# Reading the interface of a minibinder for FolE2

The target, bacterial GTP cyclohydrolase FolE2: MSIPDIQSQTDNRKITIDKVGVKGIRYPIVVQDREKGIQHSVADLNIYVELPHHRRGTHMSRFLEVLNRYHTEVFIDKLDAFLSELKTTLKADSAYIDIMFPFFMKKQAPVSRVSSLLGYDCSFNASFKDCFELWIGVKVPVTTLCPCSKAISVYGAHNQRSDIFIKVRYREFVWLEELIQLAEKHSSCEIYPILKRSDEKYVTEKAYNNPKFVEDVVREITLELNKDKRITGFYVEAENFESVHNHNAYALISRNL

The starting design, a 63-residue helical minibinder: MSDWQEILEYFYKMLLKFMNDEEGIEQYYYLLRYMQRRAKNPDEREAFQQIEQAVEQAKERNN

Here is the predicted structure of the unmutated complex.
Amino acid sequence: MSIPDIQSQTDNRKITIDKVGVKGIRYPIVVQDREKGIQHSVADLNIYVELPHHRRGTHMSRFLEVLNRYHTEVFIDKLDAFLSELKTTLKADSAYIDIMFPFFMKKQAPVSRVSSLLGYDCSFNASFKDCFELWIGVKVPVTTLCPCSKAISVYGAHNQRSDIFIKVRYREFVWLEELIQLAEKHSSCEIYPILKRSDEKYVTEKAYNNPKFVEDVVREITLELNKDKRITGFYVEAENFESVHNHNAYALISRNL
Amino acid sequence: MSDWQEILEYFYKMLLKFMNDEEGIEQYYYLLRYMQRRAKNPDEREAFQQIEQAVEQAKERNN
């Protein structure tokens, strides 16, 4: 006796589900590294399809079955093939994947030159509806110094931890390192995981001499992204984490070019 | 078998590839700690902690 296919039953509520699938799959990846050629990382994957209004459910095991057909070392290079195959296997008009992973860069302290490794939270967000689309994103920890705090402080302004998020769509390849460096360039000072006393002096003075509102950060980055002909769309966010308030300063600019 | 067991096998393979590369070992440590911070349950966290401890013990004996 066959088991009924409940997921393929008709649904009478006539509501399309924009995304249905699986979240939080741990998956090894290989990503391009501008200096080293490649680097290894481990991603969290979210994988979805659109569910037509007439179908009751989705076969969740099929997401993993399609994923398991791909070798981890080349998966990032084959996202369009993966999403196309997922659409076919699930009989869906659109498919989506979110890939979140740490990306590592070597950092050298500004005075002592001590080397250390910093991991940046990065993402690939891909979709395949009528055509394949890919967004890449970086979340960059930096230091900012508030202009208002500097202007009124008798005993010096305090640095704030900030996060800068840049997400781009491109027609010609853009490196994650380029986006990370762009964010660090327009902060008050970049983060170094290991600092000696001479380095602490340097970063304190650099931040003090380079005050930034969140508005300054997002505008300056936007000016550079607007000049980059490879980029067809972007989001730039800046968030300052203030130690004495229950809320954070925030700015966002987005463009579809 | 759970999906995190495949990740543990991957970390074992990475260790074998990067044992003689100091920069690669530094990244390997970072990934192990990253996975511990993002662990979805105590069993996953403990498994990555055990790998980190074994690598540290091996590193100290070689120094």

The site lay mostly on the target's strands, taking in R26 to I29, Q39 to D44, P102, F104, K106, L117 and D121, with K36 on a loop. The binder faced it mainly with its first two helices. All structures were modelled, and every verdict on binding is a prediction from those models, not a measurement.

## Y10F

Binder Y10, in helix 1, lay against target P28 and hydrogen-bonded to H40. The swap appeared neutral for predicted binding and was not kept. Phenylalanine touched target P28, H40 and V42, so added packing may have offset the lost hydroxyl.

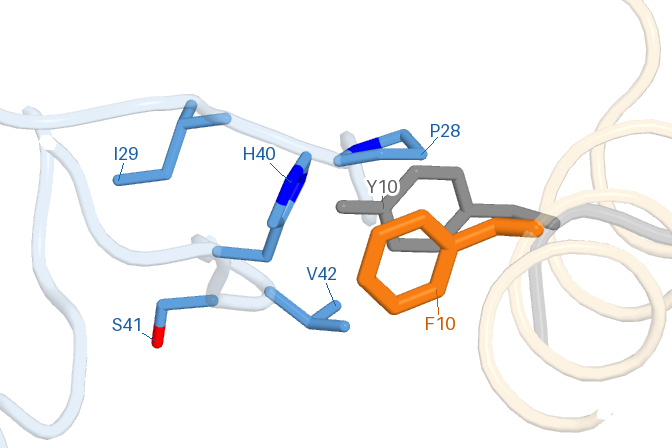
Y10F beside target P28, H40 and V42, with the old side chain gray, the new one orange and target residues blue. Throughout, dashed lines are the polar contacts of just the one model drawn; only those that persist from model to model count as bonds in the text.

## E23K and Y30K

In helix 2, binder E23 formed a salt bridge with target K36, while Y30 rested on target F104 and G119. The two substitutions were predicted to reduce affinity sharply and were dropped. No reliable pose emerged. Charge repulsion at 23 or lost packing at 30 could have been responsible.

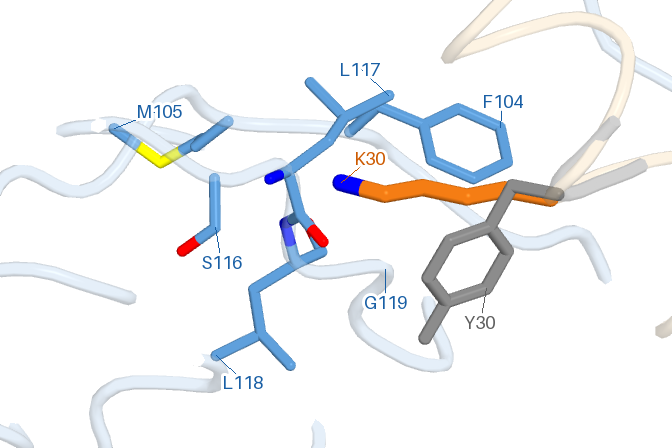
Y30K, laid onto the earlier pose, near target F104, L117 and G119.

## F11Y, L31F, M35Q and K40N

Binder F11 touched target V42, L31 met S41 and F104, and M35 met R26 and V42. The binder's loop residue K40 bonded to target D44 and the G24 backbone, close to the like-charged R26. With these swaps, the binder was expected to bind far less avidly, and they were discarded. The model could not place it with confidence. Added polarity or bulk may have disrupted the greasy center, but no single swap could be blamed.

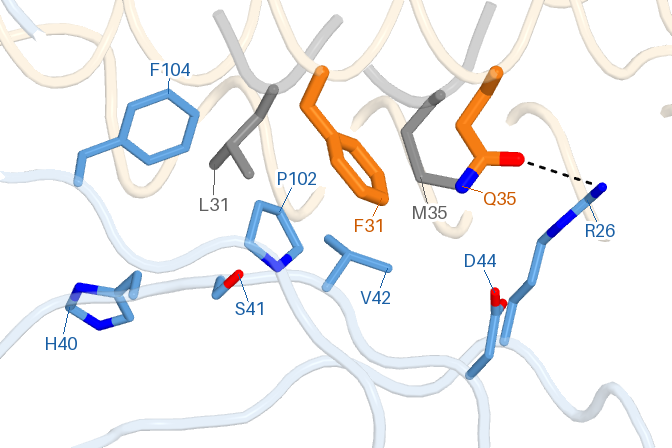
L31F and M35Q near target R26, S41, V42 and F104.

## R38Q

Binder R38, in helix 2, made a salt bridge with target D121 and a backbone hydrogen bond to R26. Predicted binding after the swap was essentially unchanged, so arginine stayed. Glutamine kept only the backbone bond, suggesting that the salt bridge contributed little.

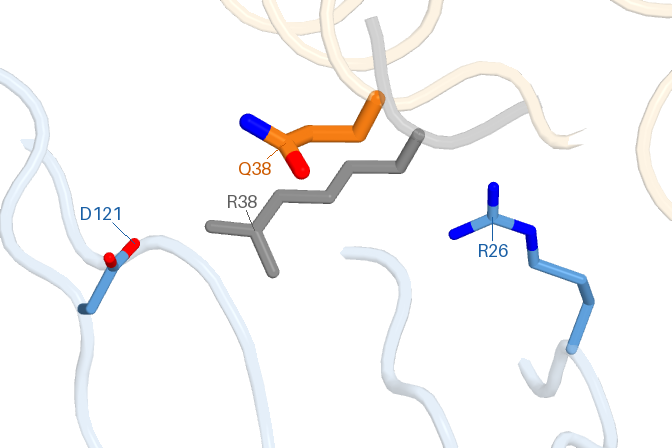
R38Q with target R26 and D121.

## Q27V

Binder Q27, in helix 2, hydrogen-bonded to the target's H40 backbone and touched F104 and L117. In the model, valine appeared to make little difference to binding, and it was not adopted. It retained only the F104 contact, though a new hydrogen bond from binder Y34 to target D44 may have compensated.

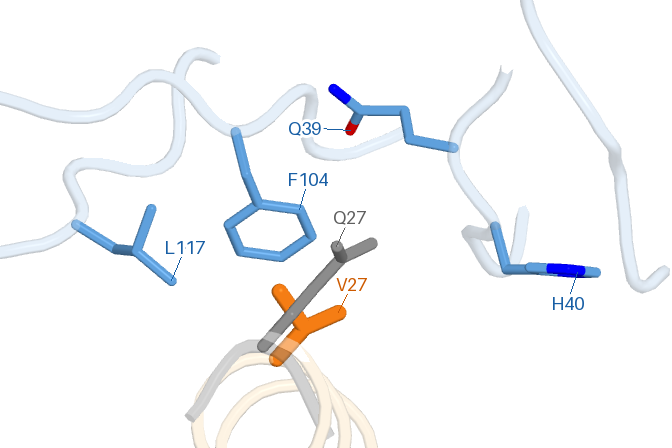
Q27V near target H40, F104 and L117.

## Y34K and M35F

In helix 2, binder Y34 covered target P102, and M35 lay against target R26 and V42. These substitutions greatly reduced predicted affinity and were rejected. With no trustworthy pose, there were no contacts to explain the loss or divide it between them.

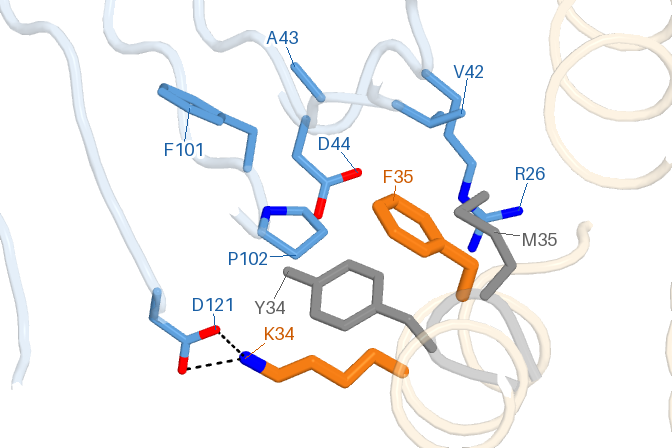
Y34K and M35F near target R26, V42, P102 and D121.

## M35W

Here binder M35, the contact for target R26 and V42, was changed alone. With tryptophan, the binder was predicted to bind more avidly, and this variant became the best design so far. W35 kept both contacts, reached target A43, D44 and P102, and hydrogen-bonded to the V42 backbone. The indole probably suited this spot because it offers both a broad face and an NH donor, a pairing that methionine, glutamine and phenylalanine lack.

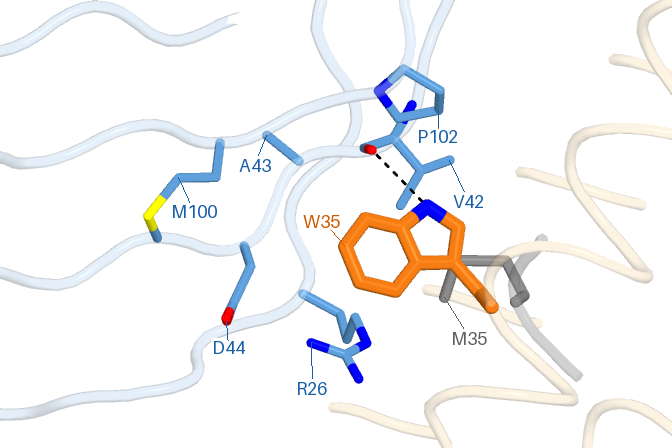
M35W among target R26, V42, A43, D44 and P102.

## M14Q, E23V, E26F and Q27L

Binder M14 touched target H40, and E23 paired with K36. Binder E26 and Q27 hydrogen-bonded to the target backbone at L117 and H40, respectively. Modelled binding after the four swaps fell steeply, and none was kept. No dependable pose was found. Removing three polar partners together may have cost more than changing Q27 alone had.

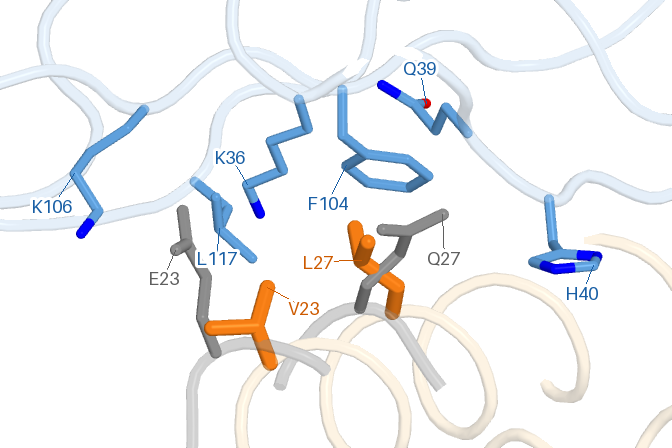
E23V and Q27L near target K36, H40, F104 and L117.

## F11V and L31S

Binder F11 sat on target V42, and L31 on target S41 and F104. The calculations indicated that this pair severely compromised binding, so it was set aside. The binder's position was left uncertain. Both replacements were smaller and plausibly left the hydrophobic center underfilled.

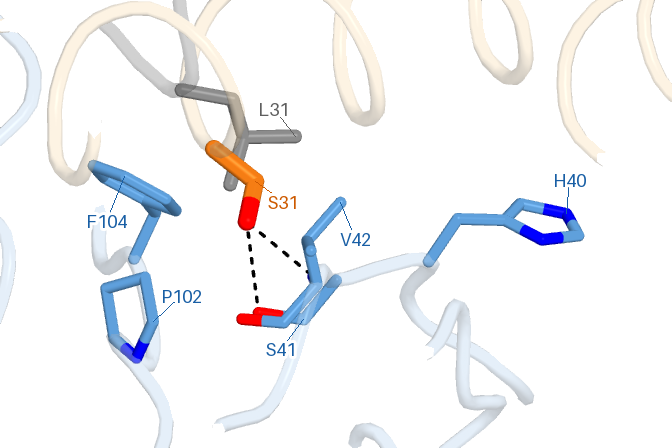
L31S near target S41, V42 and F104.

## Y30A and R45K

Binder Y30 lay on target F104 and G119 and by now hydrogen-bonded to the G119 backbone. Binder R45, in helix 3, had no lasting target contact. The substitutions enhanced predicted affinity, and both joined W35 in the best design so far. A30 still touched target F104, while K45 stayed off the interface. A compact side chain may have let helix 2 settle better, but several contacts were lost and neither swap was tested alone.

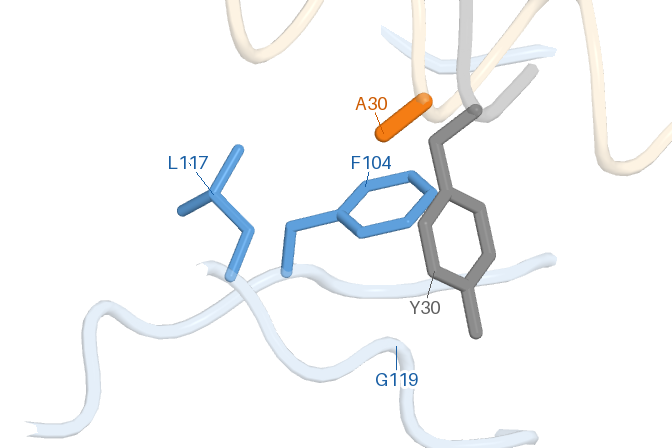
Y30A near target F104, L117 and G119.

## Y28F

Binder Y28, in helix 2, made no persistent contact with the target. With phenylalanine, the binder was expected to bind less avidly, so tyrosine remained. F28 made no persistent contact either, and the contacts did not explain the decline.

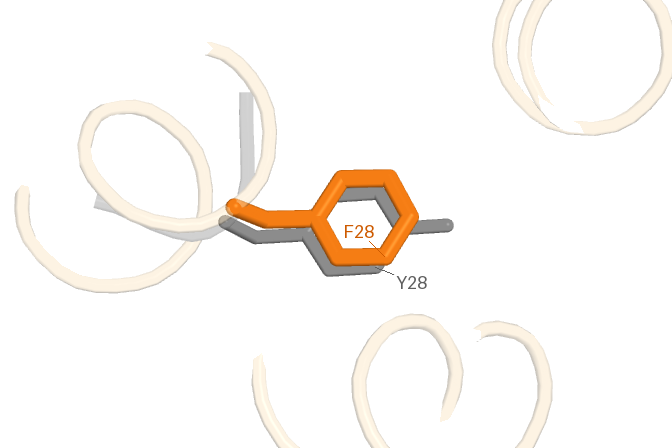
Y28F, with no target residue close enough to draw.

## A30P

Binder A30 rested against target F104. Computed binding after the swap was much weaker, and alanine was retained. Proline touched target F104 and L117, but binder Q27 lost its hold on target F104 and the H40 backbone. Lacking a backbone NH, proline probably distorted helix 2.

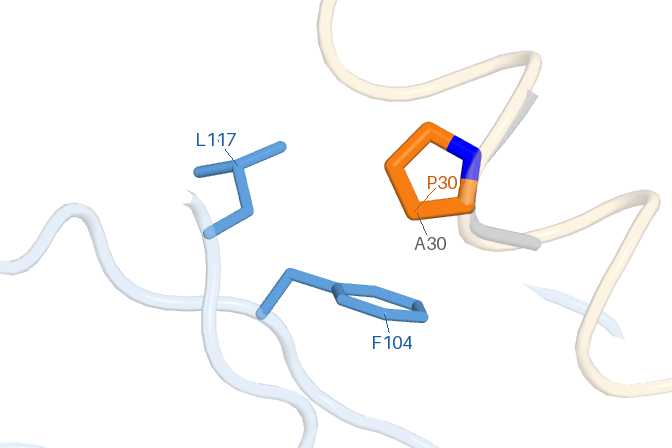
A30P beside target F104 and L117.

## M1G and F11L

Binder M1 had no stable target contact, whereas F11 pressed on target V42. By the prediction, the pair compromised binding, and it was dropped. G1 remained uninvolved and L11 only grazed V42. The lost ring was the likelier cause, though it was not isolated.

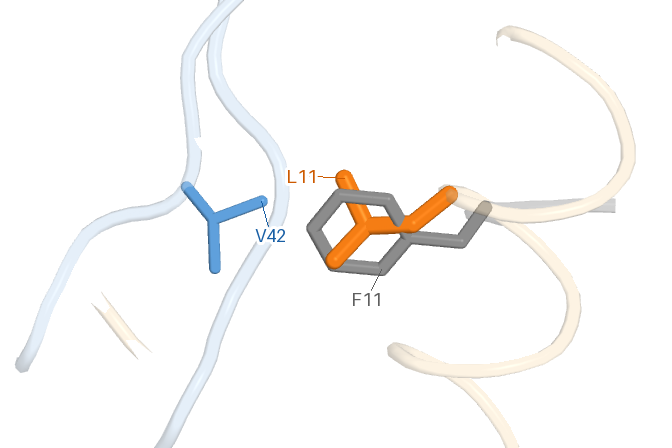
F11L beside target V42.

## M1G, M14L, A39V and F48Y

Binder M14 now only brushed target H40, and binder M1, A39 and F48 had no regular target contacts. The substitutions were predicted to enhance affinity, and all four entered the best design so far. L14 packed against H40, while V39 in the loop and Y48 in helix 3 lightly touched target R26. Binder Q27 traded its bond to the target's H40 backbone for one to K36. Firmer packing may have helped, but the credit belonged to the set.

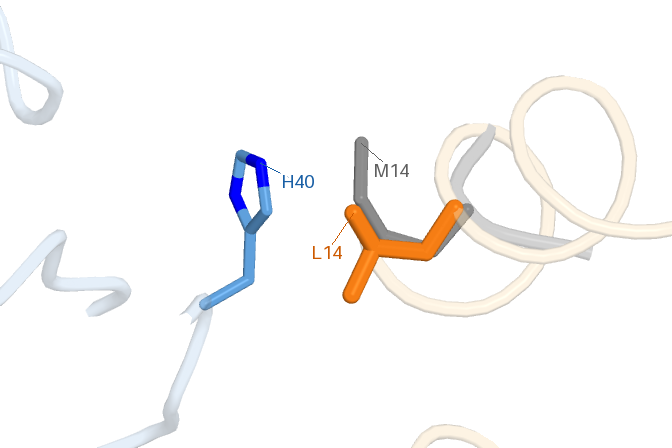
M14L beside target H40.

## F11Q and L31H

Binder F11 still met target V42, and L31 met target S41 and F104. With these swaps, the binder was modelled as binding far less avidly, and both were rejected. The pose shifted: Q11 and H31 hydrogen-bonded to the target backbone at R26 and H40, respectively, while binder I7 came away from target R26, Y27 and P28. The new polar bonds apparently could not replace the hydrophobic fit.

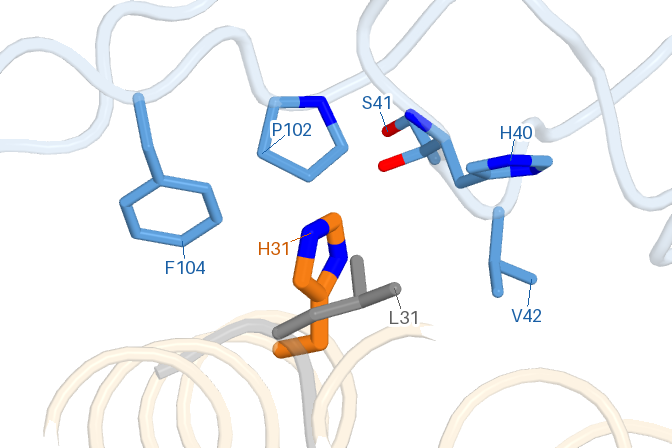
L31H near target H40, S41 and F104.

## Y34E

Binder Y34 lay on target P102 and at this stage hydrogen-bonded to D121. Predicted binding after the swap improved, making this variant the best design so far. E34 still touched P102 but sat near the like-charged D121, so its own contacts did not explain the gain. Nearby adjustments might have: binder L31 reached target P102, and binder Y28 now touched target H40 and bonded to its backbone, although a few other contacts disappeared.

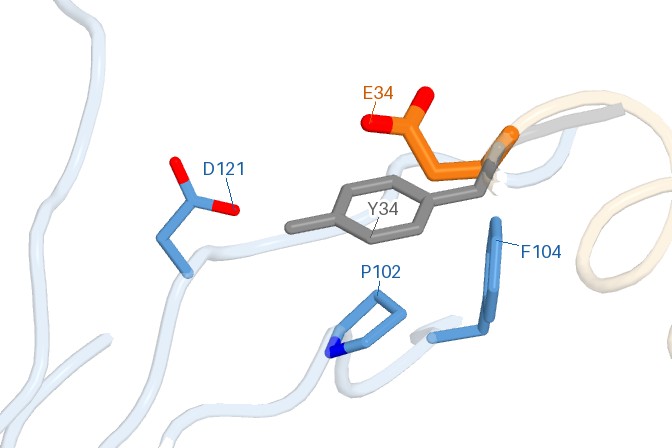
Y34E near target P102, F104 and D121.

## I7L

Binder I7, in helix 1, fitted against target R26, P28 and V42. In the model, leucine appeared to compromise binding badly and was not kept. L7 lost target P28, and the recently gained contacts of binder Y28 and L31 vanished too. The two side chains are isomers, so isoleucine's branching close to the backbone probably mattered.

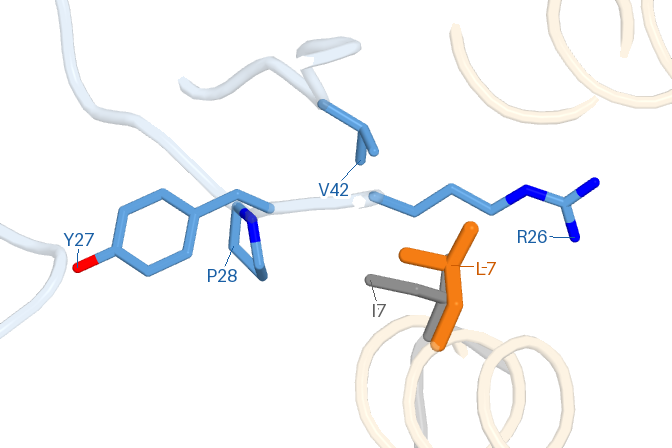
I7L near target R26, P28 and V42.

## What this target wants

The best design overall carried M1G, M14L, Y30A, Y34E, M35W, A39V, R45K and F48Y. It had a confidently modelled interface and far better predicted binding than the start.

Its sequence: GSDWQEILEYFYKLLLKFMNDEEGIEQYYALLREWQRRVKNPDEKEAYQQIEQAVEQAKERNN

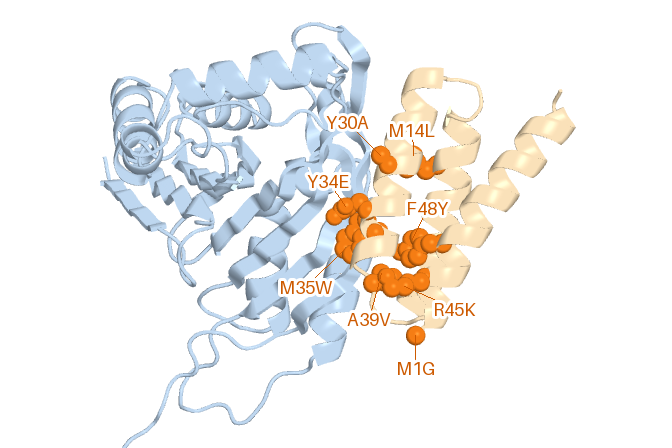
The final complex, with the target pale blue, the binder pale orange and side chains that differ from the start as orange spheres.

The predictions favored a closely fitted hydrophobic center: isoleucine at binder position 7 on target P28, phenylalanine at 11 on V42, leucine at 31 on S41, P102 and F104, and tryptophan at 35 on R26, V42 and A43. Support was most direct for 7 and 35, since 11 and 31 were changed only in combinations.

Around that center, they favored binder Y28 at target H40 and E34 at P102, along with L14 at H40 and a small A30 at F104, both of which arrived with other swaps. At the rim, binder E23 paired with target K36 and E44 with R26, though neither was tested alone. Binder positions 10, 27 and 38 each tolerated a swap.

The predictions argued against proline at binder position 30, leucine at 7, phenylalanine at 28, smaller or more polar residues at 11 and 31, and stripping several polar contacts at once.